Scientist: The target is a dinitrogenase iron-molybdenum cofactor biosynthesis domain-containing protein from Anaerolineae.

Target sequence: MKIAVSSKGAGLGAWMEPNLAKCGFLMIVDKGRDFKAIENKLDEITLAKTAIAEGVDALIAGKIDEPARNLLRQNGIQIYKAQNGSVWELIDQLSEGKLSIMD

Starting minibinder: SKEYRELLEKVLEEKKRLEREIAEAKAAGNEKLYNTYVKGLKQAIQLIKDIQELTEEQAIHLMKYFLRKKKEIREENQ

Structure prediction before any mutation:
């Protein structure tokens, strides 16, 4: 399972950014907790396209505007809601079934 | 702060312990424990880098989380 997380910084210990459009980095984390950090250089829709291209199964954020949210869902990416935490804690919480699906 | 410095000392001690445990697991041919402890060491190194970009409160929280998770892993592998 590969997971994207809206993050302020690059690293498993970085703190999440609830608003995907304002993230510093999109963190892509695999099952073994290897990661890459992709800088937010343009906009939210480009980040959504990046997550799709990376083949993620899930994305964690607190807020995603409708165009990007629709694009992610149309491509089979499950969106989970979170407002606070390190990237590491959030992927653990997702694995433990502790995060709610974003409506 | 005193709490931050005490937690960082414990994280550094945990890093040293993981290094020792990796060597022991390798010598014993225990591939599962070796892989577990190597992952833990990578997490410790990443944590030490990442706390430099956090507020003190966030760093304290993350260090406590790290130490608790490593304690749990050790107890599961006893």
């Amino acid at each position: 399972m590969k997971i994207a997380v809206s993050s302020k910084g690059a690293g498993l210990g970085a703190w999440m950014e609830p608003n995907l459009a304002k993230c510093g980095f999109l963190m892509i984390v695999d099952k073994g907790r290897d990661f890459k950090a992709i800088e937010n250089k343009l906009d939210e829709i480009t980040l959504a396209k990046t997550a799709i291209a990376e083949g993620v199964d899930a994305l964690i954020a607190g807020k995603i505007d409708e165009p990007a949210r629709n694009l992610l869902r149309q491509n089979g990416i499950q969106i989970y809601k979170a407002q606070n935490g390190s990237v590491w804690e959030l992927i653990d919480q997702l694995s433990e079934g502790k995060l709610s699906i974003m409506d | 702060s005193k709490e931050y410095r005490e937690l960082l000392e414990k994280v550094l001690e945990e890093k040293k312990r993981l290094e020792r445990e990796i060597a022991e697991a390798k010598a014993a041919g225990n591939e599962k424990l070796y892989n577990t402890y190597v992952k833990g060491l990578k997490q410790a190194i990443q944590l030490i880098k990442d706390i430099q970009e956090l507020t003190e409160e966030q760093a304290i929280h993350l260090m406590k989380y790290f130490l608790r998770k490593k304690k749990e892993i050790r107890e599961e592998n006893q």

Colleague: All the structures and binding outcomes here are predictions, with no affinity measurements behind them.

Scientist: The first variant makes the replacements K39Q, Q46D and D50N in the binder's second helix. Lys39 grazes target Gly32, Gln46 rests on target Phe35, and Asp50 lies against target Gly11 and Gly13, hydrogen-bonding to the latter's backbone. What happens?

Colleague: Predicted binding is improved, and this becomes the reference. Gln39 meets target Arg33, Asp46 hydrogen-bonds to the backbone of target Leu12 and Gly13, and Asn50 to that of Ala10 and Gly13. Binder Lys69 also settles against target Trp88. Short polar side chains probably suit this glycine-rich loop's accessible backbone, though no replacement can be credited individually.

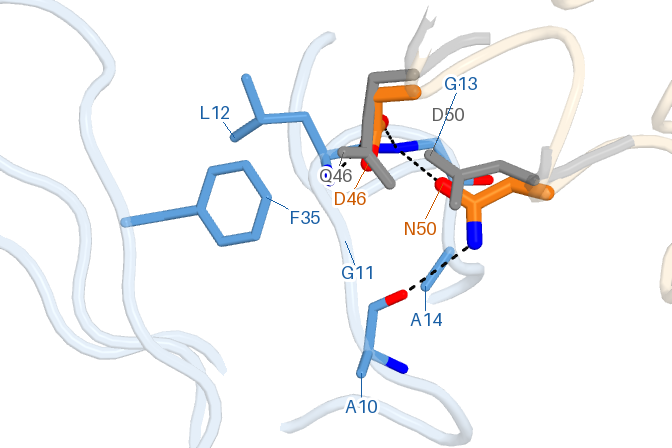
D50N and Q46D near target Ala10 to Ala14 and Phe35, with old side chains gray, new ones orange and target residues blue. The close-ups each come from a single predicted structure, whose polar contacts are dashed; the description keeps to bonds found in a majority of the models.

Scientist: What about N50S, L54Q and L62R? Asn50 bonds to that loop, Leu54 in the binder's own loop covers target Trp15, and Leu62 in the third helix sits on target Gly13.

Colleague: Predicted binding is sharply reduced, and no reliable complex emerges. Serine may be too short, while glutamine and arginine put polar groups where leucines offered nonpolar cover.

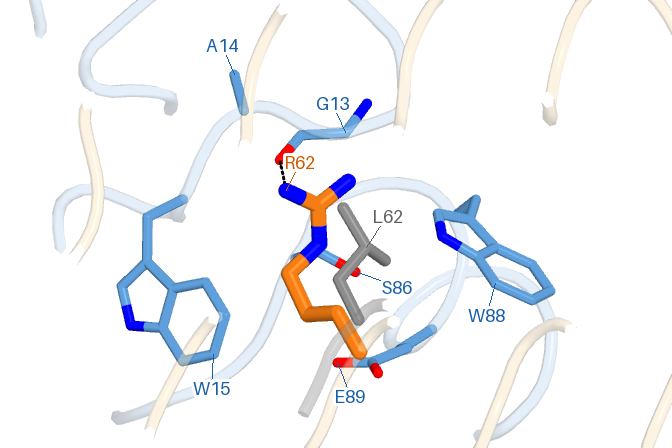
L62R near target Gly13, Trp15, Trp88 and Glu89.

Scientist: Take Y65K, K69R and K70W, along the third helix. Tyr65 lies against target Trp88 and Glu89 and hydrogen-bonds to Asp92. Lys69 contacts Trp88 and forms a salt bridge with target Glu96, while Lys70 only brushes Trp88.

Colleague: The set is predicted to be strongly deleterious, leaving the binder's placement uncertain. Losing the tyrosine's ring and hydroxyl is a plausible cause, but the other replacements could contribute.

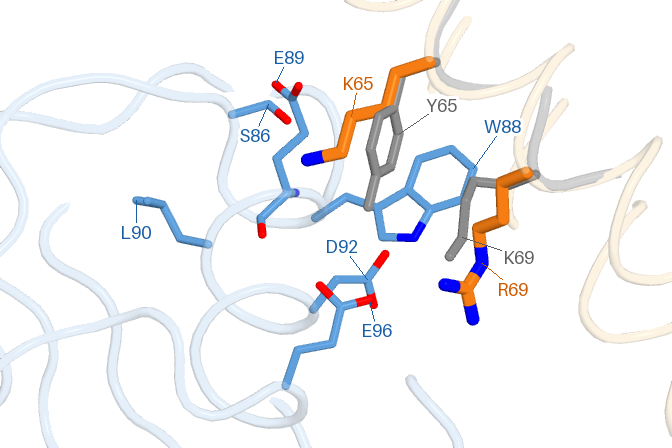
Y65K and K69R, overlaid on the reference pose, near target Trp88, Glu89, Asp92 and Glu96.

Scientist: How do Q39N, I48L and N50S fare? Gln39 touches target Arg33, Ile48 in the same helix has no lasting target contact, and Asn50 bonds to the backbone of target Ala10 and Gly13.

Colleague: They are predicted to impair binding. Asn39 just skims target Gly32, and Leu48 stays off the interface. Ser50 still touches Gly13 but loses the hydrogen bonds, suggesting that the shorter side chains lack reach.

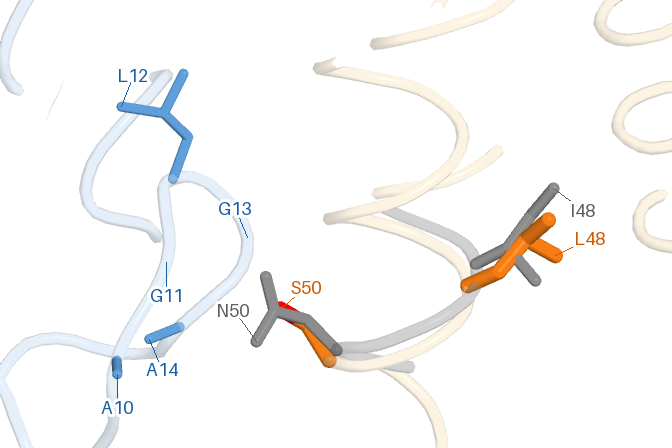
N50S and I48L, shown with target Ala10 to Ala14.

Scientist: And K42M alone? Lys42, in the second helix, has only a glancing contact with target Asp34.

Colleague: Predicted binding is greatly reduced. Met42 makes no persistent target contact. A positive charge near the aspartate may help, but so faint a contact hardly explains the size of the loss.

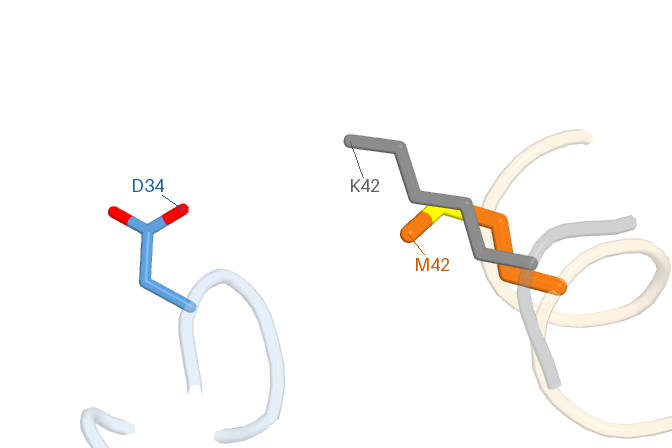
K42M beside target Asp34.

Scientist: What does I48E do, putting a charge where the isoleucine has no regular partner on the target?

Colleague: It is predicted to be neutral, so the reference stays. Glu48 finds no partner either, which probably explains the tolerance. Binder Asn50 adds contact and a backbone hydrogen bond with target Ala14, without evident benefit.

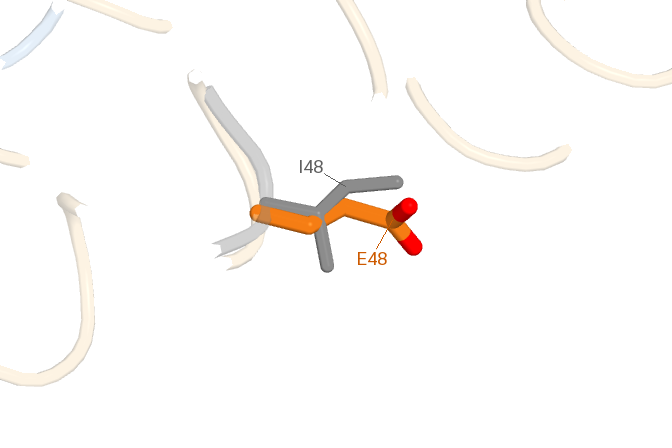
I48E, with no target residue close enough to draw.

Scientist: Consider Q39Y, H61K and Y65R. Gln39 leans on target Arg33. In the third helix, His61 hydrogen-bonds to target Glu89, and Tyr65 engages Trp88, Glu89 and Asp92.

Colleague: These are predicted to impair binding severely, and the binder finds no convincing position. Positive charges might seem suited to that acidic helix, but flexible chains may be poor substitutes for fitted rings. Tyr39's share is unknown.

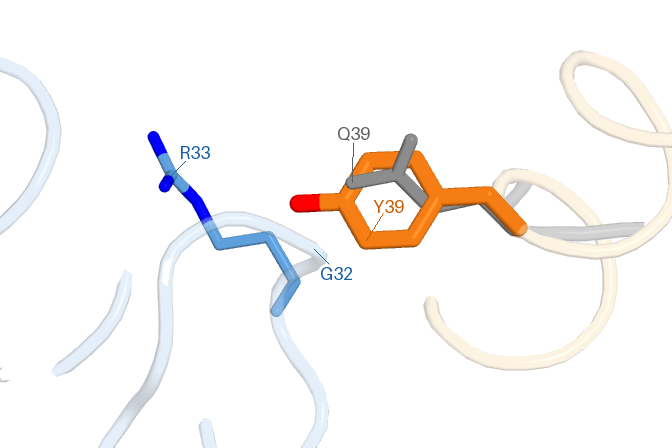
Q39Y, overlaid on the reference pose, near target Gly32 and Arg33.

Scientist: Suppose we combine Q39L, N50S and K70M. Gln39 meets target Arg33, Asn50 bonds to the glycine-rich loop, and Lys70 lightly touches target Trp88.

Colleague: Predicted binding is much reduced. Leu39 shifts to target Gly32, Ser50 touches Gly13 without hydrogen bonds, and Met70 loses Trp88. Binder Lys42 gains contact with target Phe35, and Lys69 a salt bridge with Asp92, but these apparently cannot compensate. The missing backbone bonds are again a suspect.

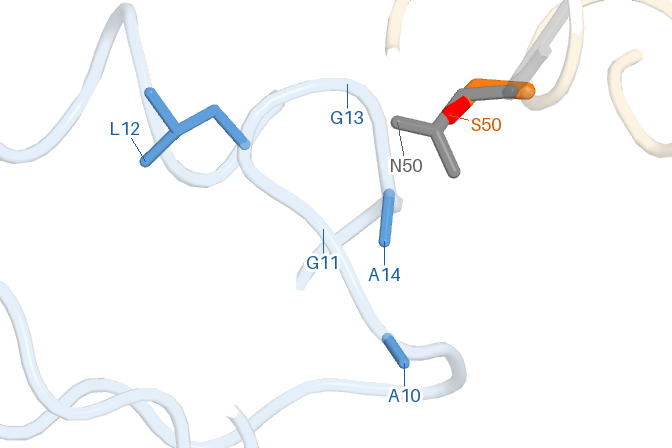
N50S beside target Ala10 to Ala14.

Scientist: Where do Q43E, L62G and Y65F lead? Gln43, in the second helix, lies on target Trp88, Leu62 covers target Gly13, and Tyr65 offers its ring to Trp88 and its hydroxyl to Asp92.

Colleague: To greatly reduced predicted binding, with no dependable arrangement of the partners. Glycine removes a side chain and can loosen a helix, phenylalanine lacks the hydroxyl, and glutamate adds charge beside an aromatic ring. Any could be responsible.

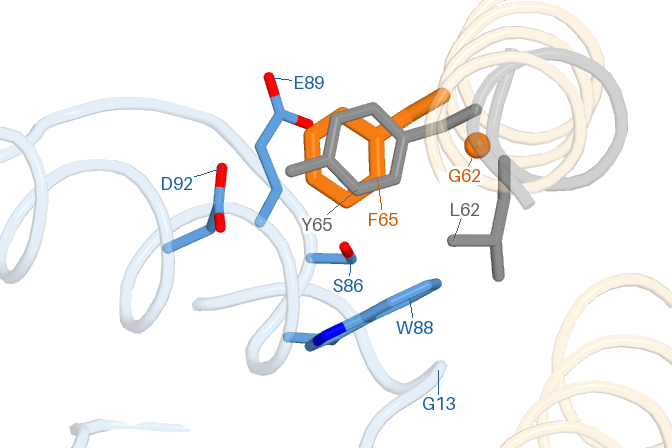
Y65F and L62G near target Gly13, Trp88, Glu89 and Asp92.

Scientist: What if Q43E comes with H61Y and F66L? Gln43 and the third helix's Phe66 both press on target Trp88, and His61 bonds to target Glu89.

Colleague: That combination is also predicted to be highly deleterious, and its docking is unresolved. Altering the tryptophan's neighbors may spoil the fit, and the larger tyrosine may not reproduce histidine's bond.

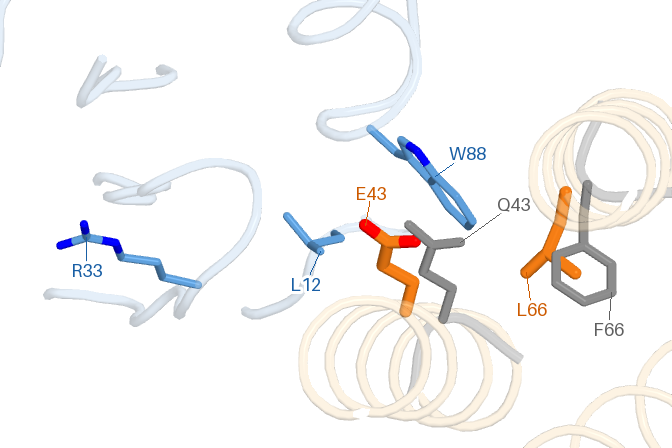
Q43E and F66L near target Leu12, Arg33 and Trp88.

Scientist: How about K69M by itself? Lys69 lies along target Trp88 and pairs with Glu96.

Colleague: It is predicted to impair binding substantially. Met69 keeps the tryptophan contact but cannot form a salt bridge, so the charge probably matters beside this acidic surface. Binder Asn50 also loses its hydrogen bond to target Gly13 and gains contact with Ala14.

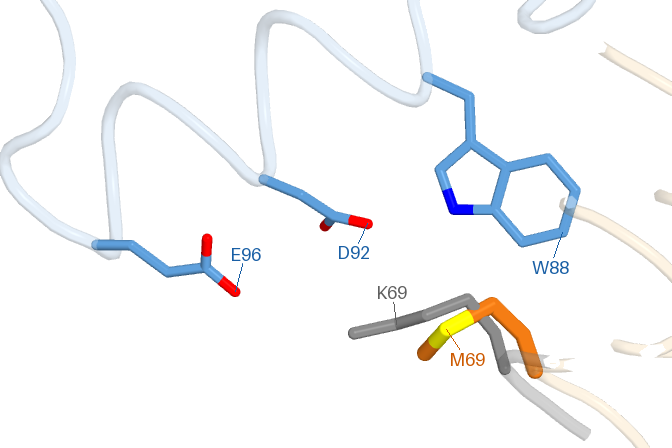
K69M near target Trp88, Asp92 and Glu96.

Scientist: And F66Q, replacing the ring that rests against target Trp88?

Colleague: Predicted binding is reduced by a wide margin. Gln66 still touches Trp88, but binder Lys69 no longer does. A flexible amide probably cannot provide the broad nonpolar face that organizes the side chains around this tryptophan.

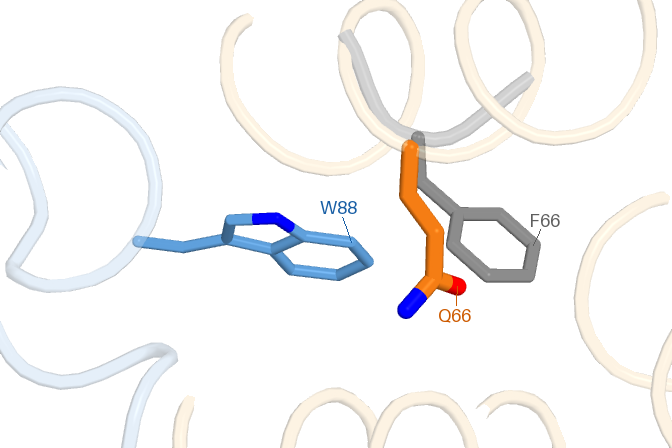
F66Q beside target Trp88.

Scientist: Another variant carries Q43F, L54V and Q58V. Gln43 contacts target Trp88, while Leu54 and the third helix's Gln58 lie against target Trp15. How does it compare?

Colleague: It is predicted to be strongly deleterious, yielding no trustworthy complex. Phenylalanine may crowd Trp88, or the valines may fall short of Trp15. Extra hydrophobicity alone does not seem sufficient.

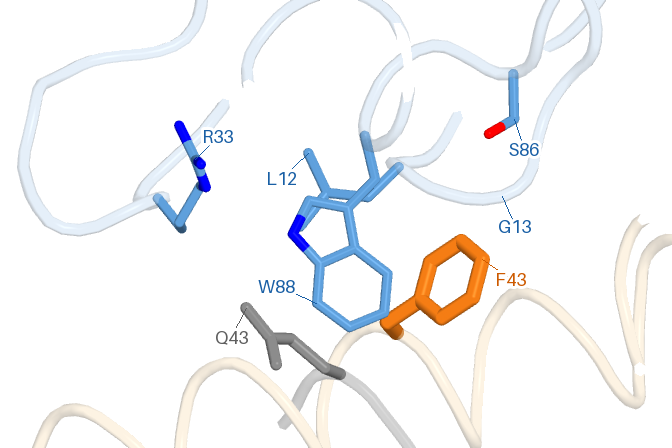
Q43F near target Leu12, Gly13, Arg33 and Trp88.

Scientist: What about L47Y? Leu47 sits in the second helix without consistently touching the target.

Colleague: Predicted binding is drastically reduced, and the binding geometry becomes uncertain. The position lies near target Leu12, Gly13 and Trp88, so I infer that there is too little room for tyrosine.

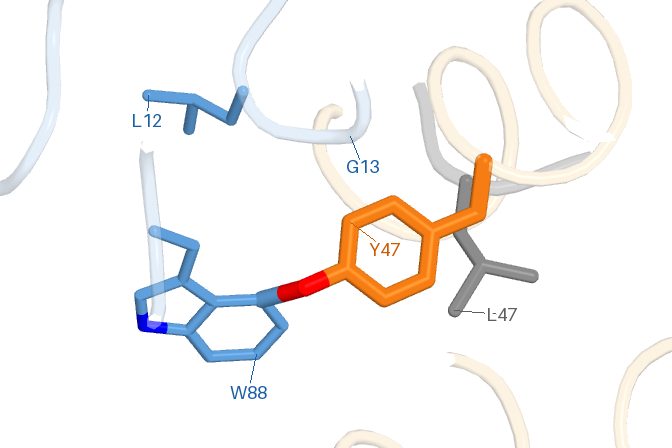
L47Y near target Leu12, Gly13 and Trp88.

Scientist: Take N50E, L62A and K70M. Asn50 bonds to the backbone of target Ala10 and Gly13, Leu62 covers Gly13, and Lys70 grazes target Trp88.

Colleague: Together they are predicted to impair binding heavily, with no well-defined placement. Glutamate cannot donate a hydrogen bond as asparagine's amide can, and alanine may leave a gap over Gly13. Their effects cannot be separated.

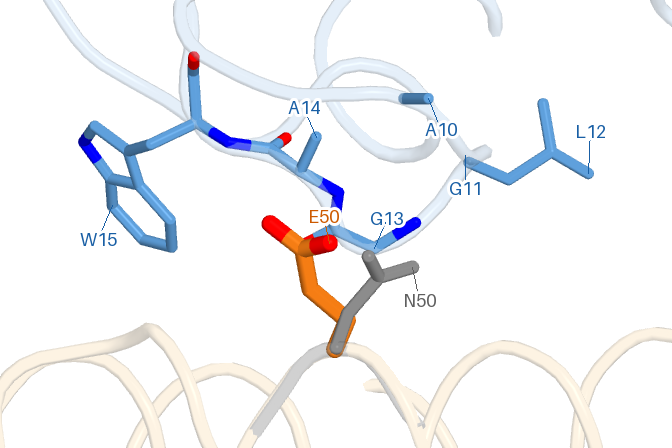
N50E, overlaid on the reference pose, near target Ala10 to Trp15.

Scientist: How do L47I, Y65R and F66V turn out? Leu47 has no stable target contact, Tyr65 and Phe66 both meet target Trp88, and Tyr65 also engages Glu89 and Asp92.

Colleague: Predicted binding is greatly reduced, and the complex is again poorly defined. Stripping the aromatic rings from beside Trp88 is the likeliest reason, so this says little about isoleucine at 47.

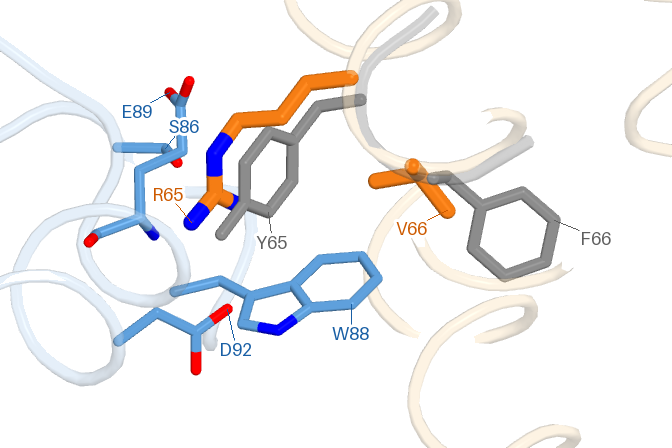
Y65R and F66V, overlaid on the reference pose, near target Trp88, Glu89 and Asp92.

Scientist: And L47V alone, at that same leucine with no firm hold on the target?

Colleague: It is predicted to be beneficial and becomes the reference. Val47 lightly touches target Trp88, and binder His61 gains contact with target Trp15. Asn50 now lies against target Ala14, moving a backbone hydrogen bond there from Gly13. The smaller side chain may let its neighbors settle better, consistent with tyrosine being too bulky.

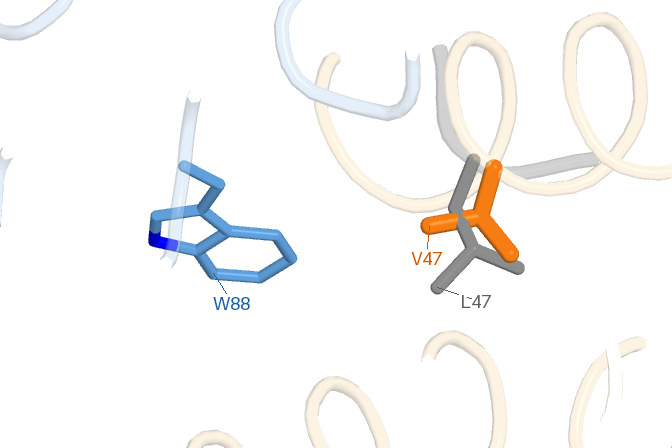
L47V beside target Trp88.

Scientist: What does I73M do on that background? Ile73, in the third helix, makes no sustained contact with the target.

Colleague: Predicted binding is improved, and the replacement is kept. Met73 has no sustained target contact either, so the contacts don't explain the gain.

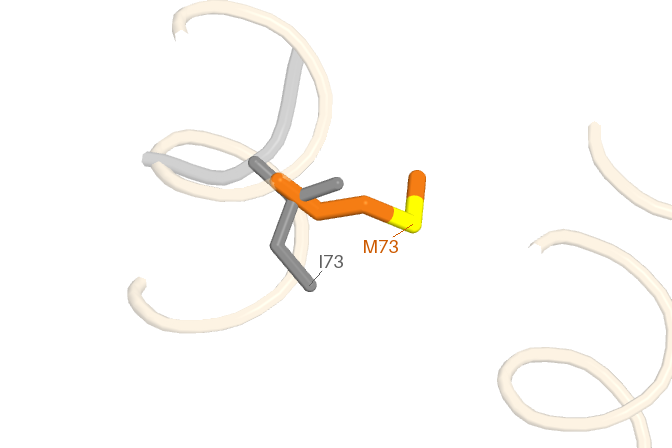
I73M, with no target residue near enough to show.

Scientist: Which design comes out best overall?

Colleague: That one, carrying K39Q, Q46D, L47V, D50N and I73M. Its predicted binding is greatly improved over the start, and its interface is modelled with confidence.

Final sequence: SKEYRELLEKVLEEKKRLEREIAEAKAAGNEKLYNTYVQGLKQAIDVIKNIQELTEEQAIHLMKYFLRKKKEMREENQ

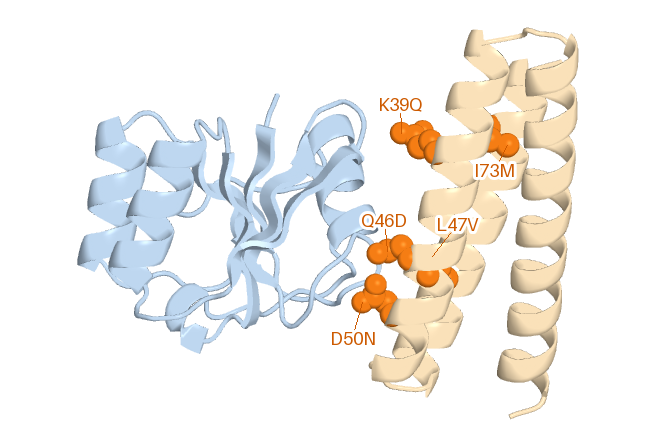
The final complex, with the target pale blue, the binder pale orange and side chains that differ from the start as orange spheres.

Scientist: So what does this target want from a binder?

Colleague: The predictions favor close packing around target Trp88, supplied by binder Gln43, Tyr65, Phe66 and Lys69. The clearest evidence supports an aromatic ring at 66 and a positive charge at 69, which pairs with target Asp92 in the final design. Tyr65 and His61 hydrogen-bond to target Asp92 and Glu89 respectively, though they were only replaced in combinations.

At the target's glycine-rich loop, the predictions favor short polar groups that can reach the backbone: binder Asp46 for Leu12 and Gly13, and Asn50 for Ala10. Gln39 similarly reaches the backbone of target Gly32. Binder Leu62 provides nonpolar cover for target Gly13, while Leu54, Gln58 and His61 lie against target Trp15. Small, nonpolar valine suits position 47, position 48 tolerates a charge, and methionine is preferred at 73 for unclear reasons.

The predictions argue against a bulky ring at 47, glutamine at 66, and methionine in place of Lys42 or Lys69. With less certainty about individual causes, they also disfavor serine at 50, replacing Tyr65, and shrinking or charging Leu62.